Side-chain choices in a minibinder for a helix-turn-helix regulator

The starting design is a 67-residue minibinder modelled with its first helix and first strand against its target, a helix-turn-helix transcriptional regulator from Alphaproteobacteria.

Target sequence: MLTPALSRAARALLDWSQEQLAEASHLGLSTVRDFERGRRVPSHNNLAGIERALRDAGIDFTPENGGGAGVRFRVRADGAQGEH

Starting binder: SPPLSDEEADRLVARGVRFGKRLGRRDFTIYVDKQGRLKLEGSRELAEEVRREFPNVEIIIEPPPPQ

In silico complex, binder last:
């Protein structure tokens, strides 16, 4: 589910460096960097850790439908996020 | 259109985030298609700002919610 491009987009929403994502995921910087560059496929556990760190920081991942997967800031349960 | 480089994609997203922060808005979505291309969905103001710097990026203008 999580791809290199999606991970980079989510980090940008949070204004995080790769180092900050690595720290939040309990991974080495090189693991995150190589993943986001598409140079190495992380283990299932490493991918889950990155995704969990992003979700815990406030990212919501939109389910894929013909147009691809999406990321956005998570809407609070009371619906208090954002003007339309 | 060709995919953006990693650096161009990062700048596109950062531009959207800064624009949203300036207006106090976080109601936009970033999509990544199967080819790795970025698409933005959000307000018309975001689309106009992003299109000036990234004219080849697909931008979906989200209609306002029902009143």
């Amino acid at each position: 589910m999580l791809t290199p491009a999606l991970s980079r987009a989510a980090r940008a929403l949070l204004d995080w460096s790769q180092e900050q994502l690595a720290e939040a995921s309990h991974l080495g910087l090189s693991t995150v960097r190589d993943f986001e560059r598409g140079r190495r496929v992380p283990s299932h556990n490493n991918l889950a850790g990155i995704e969990r760190a992003l979700r815990d920081a406030g990212i919501d991942f939109t389910p894929e439908n013909g147009g691809g997967a999406g990321v956005r800031f998570r809407v609070r349960a009371d619906g208090a996020q954002g003007e339309h | 259109s060709p995919p953006l480089s990693d650096e161009e994609a990062d700048r596109l997203v950062a531009r959207g985030v800064r624009f949203g922060k300036r207006l106090g808005r976080r109601d936009f979505t970033i999509y990544v298609d199967k080819q790795g291309r970025l698409k933005l969905e959000g307000s018309r103001e975001l689309a106009e700002e992003v299109r000036r710097e990234f004219p080849n990026v697909e931008i979906i203008i989200e209609p306002p919610p029902p009143q």

On the binder's strand, Ile30 and Val32 form backbone hydrogen bonds with target Val71 and Ala69, respectively. Their side chains meet helical target residues: Ala9 and Leu13 for the isoleucine, Ala5 and Leu6 for the valine. Binder Thr29 lies against target Gly70 and Arg72, and binder Tyr31 against the same glycine.

On the binder's helix, Asp6 forms a salt bridge with target Arg8, while binder Val13 and Val17 rest on target Ala12 and Leu13. The connecting loop sets Arg26 against target Phe73 and binder Phe28 against target Leu13.

All structures and binding effects here are computed estimates that experiments would have to confirm. Each variant makes its changes to the running best binder, initially the starting design.

1. Q: Does Asp27→Asn/Val32→Ile/Leu46→Val make the binder bind better? A: No, it is predicted to bind worse. Of these positions, only 32 has steady contacts beforehand, with target Ala5, Leu6 and Ala69. Isoleucine adds a carbon there, while valine removes one from the binder's second helix. The variant cannot be placed reliably on the target, so the cause stays open. The starting design remains the running best.

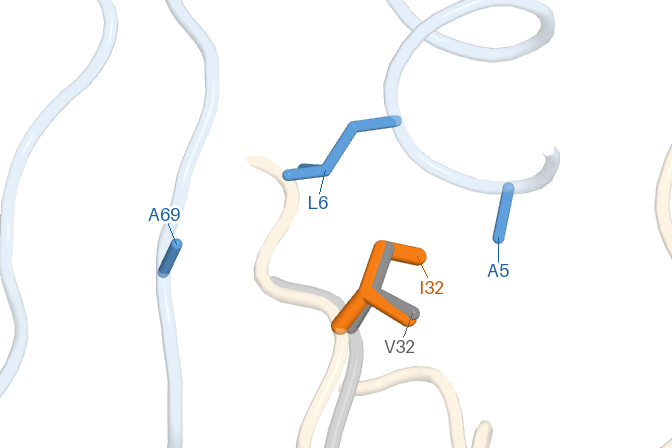
Binder Val32→Ile, with the old side chain in gray, the new one in orange, and target Ala5, Leu6 and Ala69 in blue. The close-ups each come from a single predicted structure, whose polar contacts are dashed; the discussion ignores those that don't recur across predictions.

2. Q: Would you expect Asp6→Trp/Arg25→Tyr/Gly36→Leu to loosen the binder's hold? A: Yes, the predicted hold loosens, and no dependable pose emerges. Tryptophan cannot reproduce the salt bridge from binder Asp6 to target Arg8, a plausible cost. Binder Arg25 and Gly36 have no steady target contacts to lose, though replacing them could affect the fold. The changes are dropped.

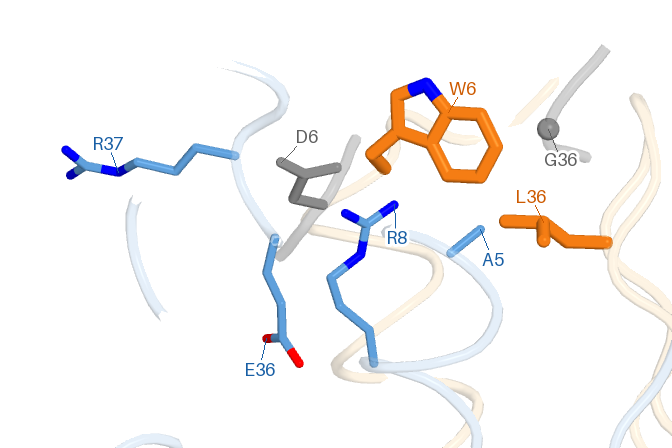
Binder Asp6→Trp/Gly36→Leu with target Ala5, Arg8, Glu36 and Arg37.

3. Q: How would Val13→Ile/Arg26→Met/Pro65→Thr change the interaction? A: It would weaken it, as modelled. In the running best, Val13 rests on target Ala12, binder Arg26 meets target Phe73, and binder Pro65 has no steady partner. Isoleucine and methionine could both suit nonpolar surfaces, and the variant's placement is too uncertain to explain the loss. Nothing carries forward.

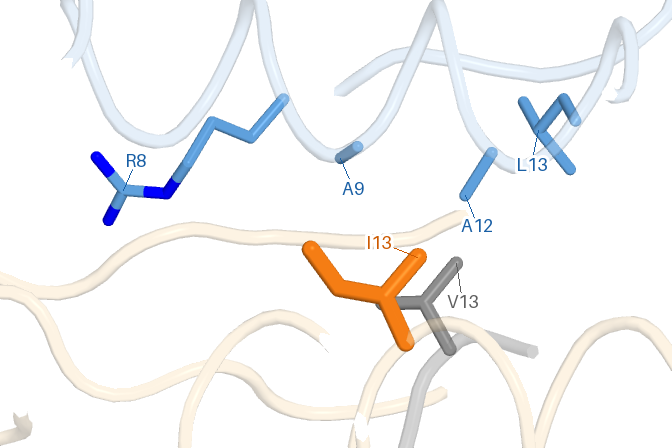
Binder Val13→Ile with target Arg8, Ala9, Ala12 and Leu13.

4. Q: If the binder carried Arg26→Gly/Asp27→Leu/Pro65→Lys, would binding get stronger? A: No, it is predicted to weaken instead, with no settled pose. Glycine removes the side chain lying on target Phe73 and makes the loop more flexible. Either could matter, as could the other changes, though their positions lack steady target contacts. The starting design stays.

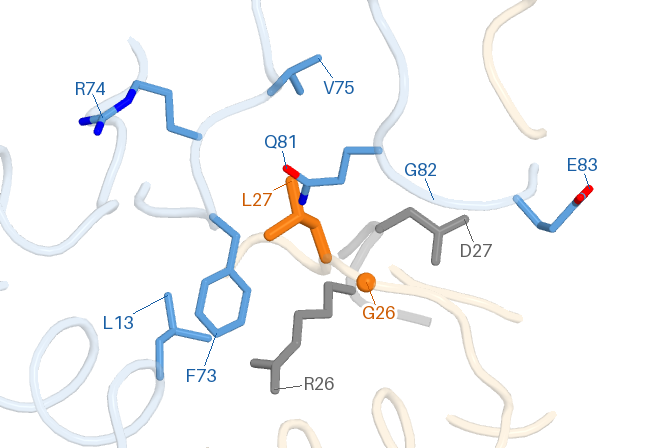
Binder Arg26→Gly/Asp27→Leu, overlaid on the earlier pose, with target residues including Leu13, Phe73, Val75 and Gln81.

5. Q: How would you describe the impact of Val17→Leu/Ile30→Asn/Lys34→Tyr on binding? A: Negative, by prediction, and the pose becomes uncertain. Binder Val17 and Ile30 both cover target Leu13 beforehand, while binder Lys34 only grazes target Glu64. A polar asparagine in that hydrophobic patch is the likeliest problem, although it is not tested alone. The variant is set aside.

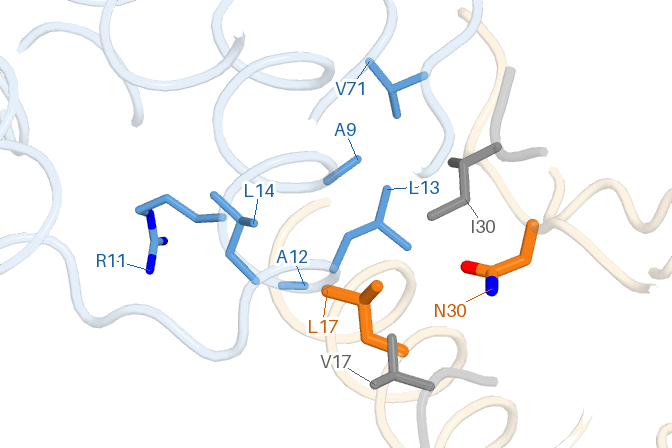
Binder Val17→Leu/Ile30→Asn, overlaid on the earlier pose, with target residues including Ala9, Ala12, Leu13 and Val71.

6. Q: Does Ala9→Ile/Asp27→Asn/Val32→Ile make the binder bind better? A: Yes, predicted binding goes up. Binder Ile9 reaches target Ala9, where the shorter alanine had no steady contact, and binder Asn27 brushes target Val75. Binder Ile32 keeps the valine's packing and backbone bond. Elsewhere, binder Val13 and Val17 gain target Leu13 and Phe73, respectively, while binder Ile30 loses target Ala9. Variant 1 shares two of these changes, so the difference lies in adding Ile9, keeping Leu46, or both. This becomes the running best.

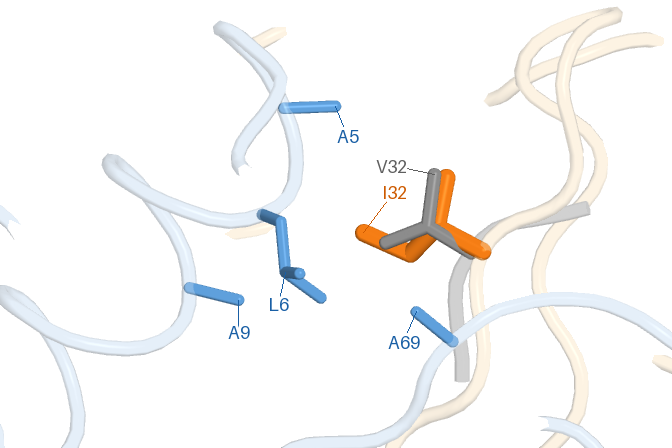
Binder Val32→Ile with target Ala5, Leu6, Ala9 and Ala69.

7. Q: Would you expect Phe28→Leu/Lys39→Arg to loosen the hold? A: No, the computed hold tightens. Binder Leu28 trades the ring's packing on target Leu13 for light contact with target Leu13, Val71, Arg72 and Phe73. Binder Arg39 settles against target Gly67, which lysine only skimmed. Binder Lys21 gains a salt bridge to target Asp15, and binder Val17 and Ile30 pick up target Ala12 and Ala9, respectively, while binder Ile9 and Val13 give up their earlier packing. The smaller leucine may let the helix reseat, but neither change is isolated. Both carry forward.

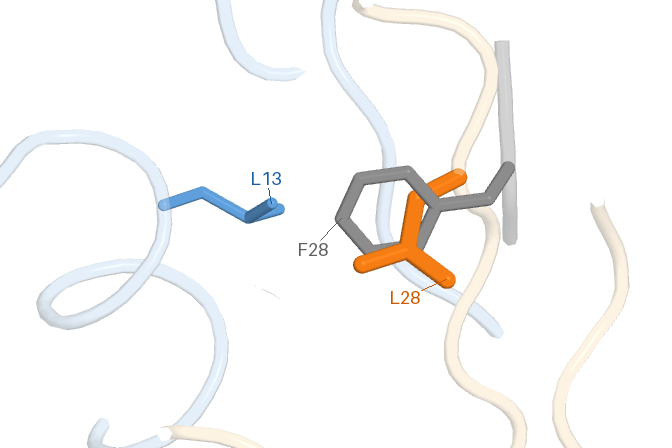
Binder Phe28→Leu with target Leu13.

8. Q: How would Leu12→Val/Gln35→Glu/Asn56→Asp change the interaction? A: It is predicted to strengthen it. None of these positions steadily touches the target before or after, so contacts do not explain the gain. Added negative charge or altered packing within the binder might contribute. This variant is the new running best.

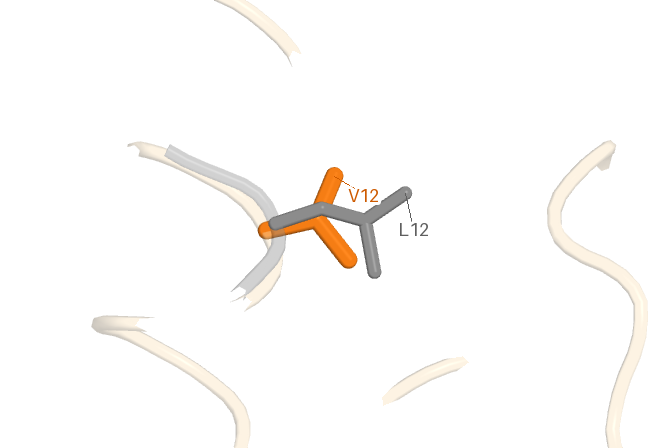
Binder Leu12→Val, with no target residue near enough to draw.

9. Q: If the binder carried Asp6→Val/Val13→Asn/Asp33→Ala, would binding get stronger? A: No, modelled binding weakens sharply, leaving no reliable pose. Valine lacks the charge that pairs with target Arg8, and asparagine puts a polar group where binder Val13 now meets target Ala9. Both are plausible costs, whereas binder Asp33 has only glancing contact with target Gly67 and Gly68 to lose. Variant 8 stays.

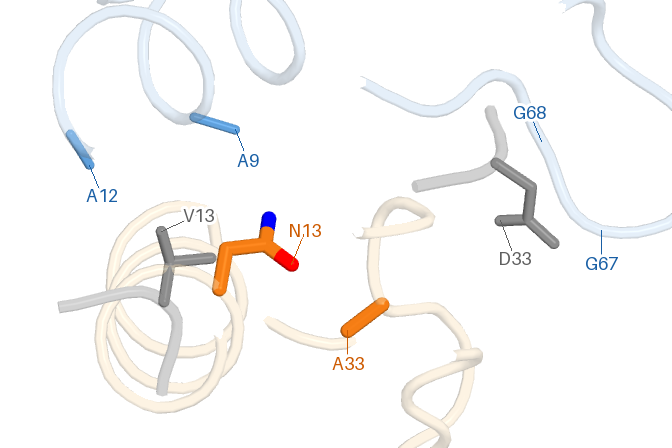
Binder Val13→Asn/Asp33→Ala with target Ala9, Ala12, Gly67 and Gly68.

10. Q: How would you describe the impact of Leu28→Ser/Ile30→Val/Ile32→Val? A: Strongly negative, as computed, with the placement unresolved. All three side chains shrink. The isoleucines cover target Ala5, Leu6, Ala9 and Leu13 in the running best, and the leucine lightly borders that patch, so together the changes probably leave too little hydrophobic bulk. None is kept.

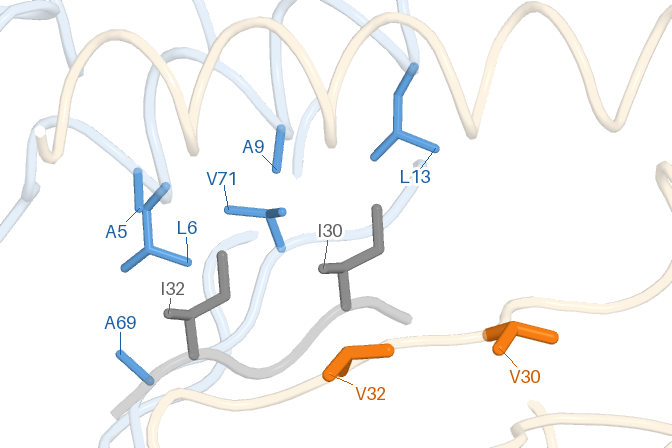
Binder Ile30→Val/Ile32→Val, overlaid on the earlier pose, with target Ala5, Leu6, Ala9, Leu13, Ala69 and Val71.

11. Q: Does Arg26→Phe/Thr29→Ile/Ile32→Phe make the binder bind better? A: No, it is predicted to bind far worse. Yet binder Phe26 keeps target Phe73 and adds target Leu13, binder Ile29 still meets target Arg72, and binder Phe32 retains the isoleucine's packing partners and backbone bond. The contacts do not account for the drop, though the rings may fit awkwardly or threonine's hydroxyl may be missed. The running best is unchanged.

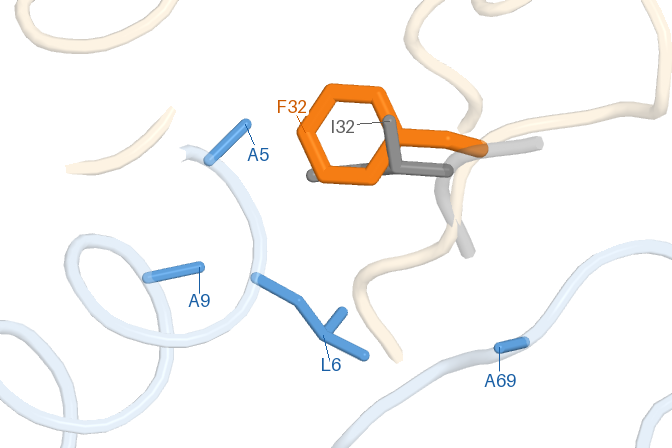
Binder Ile32→Phe with target Ala5, Leu6, Ala9 and Ala69.

12. Q: Would you expect Gly20→Leu/Arg39→Lys to loosen the hold? A: Yes, the predicted hold loosens greatly, and no trustworthy pose remains. Binder Arg39 only brushes target Gly67 in the running best, and earlier designs dock with lysine there. Suspicion therefore falls on position 20. Its glycine has no steady target contact, but leucine might crowd the binder's own fold. Both changes are discarded.

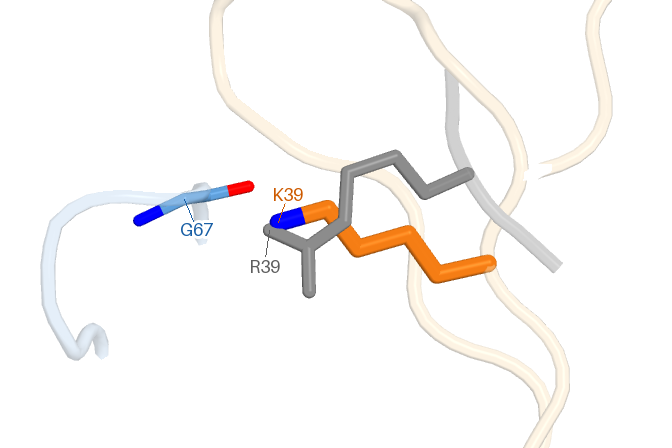
Binder Arg39→Lys, overlaid on the earlier pose, with target Gly67.

13. Q: How would Val17→Ser/Ile30→Glu/Asp33→Lys change the interaction? A: It would weaken it severely, by prediction, with no clear docking position. Serine and glutamate replace side chains covering target Ala9, Ala12 and Leu13. Burying polar or charged groups without partners is costly, which probably contributes. Lysine also reverses the charge beside target Gly67 and Gly68. Variant 8 remains the running best.

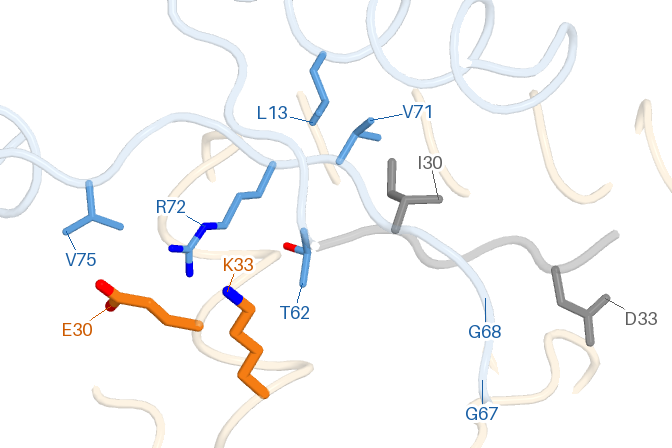
Binder Ile30→Glu/Asp33→Lys, overlaid on the earlier pose, with target residues including Leu13, Gly67, Gly68 and Val71.

14. Q: If the binder carried Leu28→Ile/Ile32→Arg/Asp33→Tyr, would binding get stronger? A: No, it is expected to become much weaker, and the pose is in doubt. Binder Leu28 and Asp33 make only light contacts beforehand, but binder Ile32 sits against target Ala5 and Leu6. A long, charged arginine seems poorly suited to that nonpolar site. The changes are dropped.

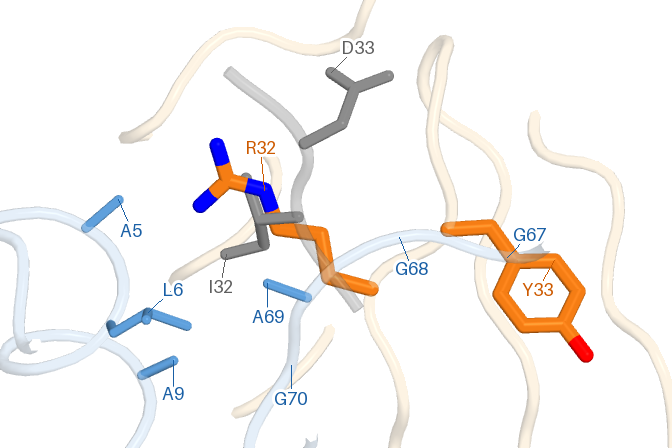
Binder Ile32→Arg/Asp33→Tyr with target residues including Ala5, Leu6, Gly67, Gly68 and Ala69.

15. Q: How would you describe the impact of Asp10→Ala/Leu28→Phe/Ile30→Phe? A: Very negative in the prediction, which yields no secure pose. In the running best, Asp10 also forms a salt bridge with target Arg8, which alanine cannot do. Two rings near target Leu13 may crowd each other as well, although earlier designs accommodate Phe28 beside Ile30. The variant is not kept.

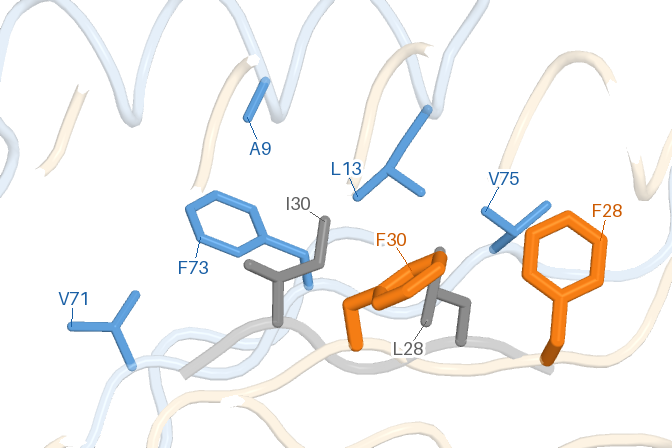
Binder Leu28→Phe/Ile30→Phe with target Ala9, Leu13, Val71, Phe73 and Val75.

16. Q: Does Asp6→Glu/Arg26→Ala/Asp33→Pro make the binder bind better? A: No, computed binding is far worse, and the binder shifts on the target. Binder Glu6 keeps the salt bridge to target Arg8 but loses the packing. Binder Ala26 merely grazes target Phe73 and Ala77, where arginine lay against the ring. Binder Pro33 still skims target Gly67 and Gly68. Reduced packing, or proline straining the strand, could explain the loss. Variant 8 stays.

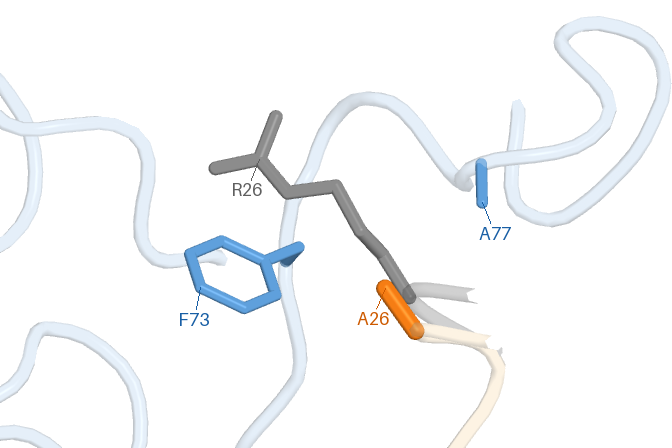
Binder Arg26→Ala with target Phe73 and Ala77.

17. Q: Would you expect Phe19→Ile/Asp33→Ser/Glu45→Asp to loosen the hold? A: No, the predicted hold tightens. Binder Ser33 touches target Gly67 and Gly68 lightly, as aspartate did, and binder positions 19 and 45 have no steady target contact before or after. A small, neutral side chain may suit that glycine-rich loop, but the contacts do not identify the cause. All three changes carry forward.

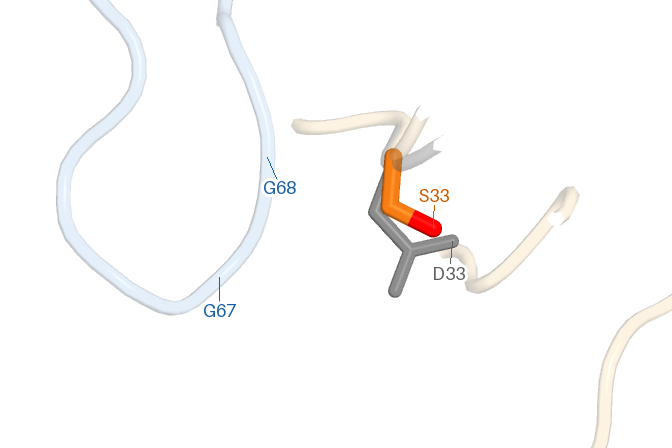
Binder Asp33→Ser with target Gly67 and Gly68.

The best design overall is variant 17, which also carries the changes from variants 6, 7 and 8. It is predicted to bind far better than the start, and its interface is modelled with confidence.

Final binder: SPPLSDEEIDRVVARGVRIGKRLGRRNLTIYISKEGRLRLEGSRDLAEEVRREFPDVEIIIEPPPPQ

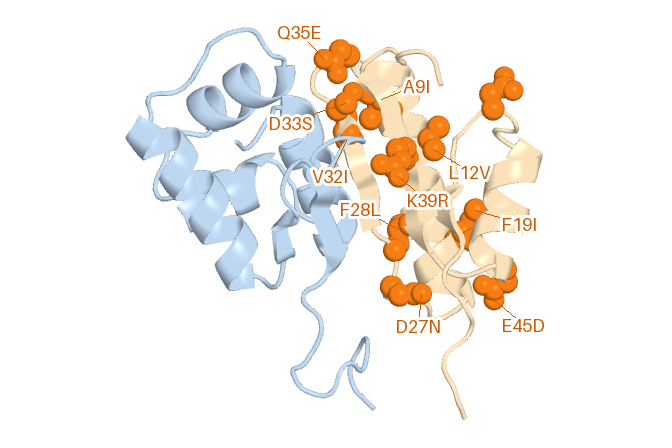
The whole final complex, with the target pale blue, the binder pale orange, and side chains that differ from the start as orange spheres.

For this target, the predictions favor a binder strand that hydrogen-bonds to the backbone of target Ala69 and Val71. Medium-sized, branched hydrophobic side chains, binder Ile30 and Ile32, cover target Ala5, Leu6, Ala9 and Leu13, while binder Thr29 and Tyr31 meet target Arg72 and Gly70.

On the binder's helix, they favor nonpolar Val13 and Val17 against target Ala9, Ala12 and Leu13, flanked by complementary charges: binder Asp6 and Asp10 for target Arg8, and binder Lys21 for target Asp15. At the edges, the long binder Arg26 meets target Phe73 and Gly82, binder Asn27 meets target Gln81, and binder Arg39 meets target Gly67.

The predictions disfavor polar, charged or aromatic replacements at binder positions 30 and 32, shrinking both together, polar residues at 13 and 17, removing the acids at 6 and 10, replacing Arg26, and adding bulk at Gly20. Because every variant combines changes, each of these preferences remains an inference.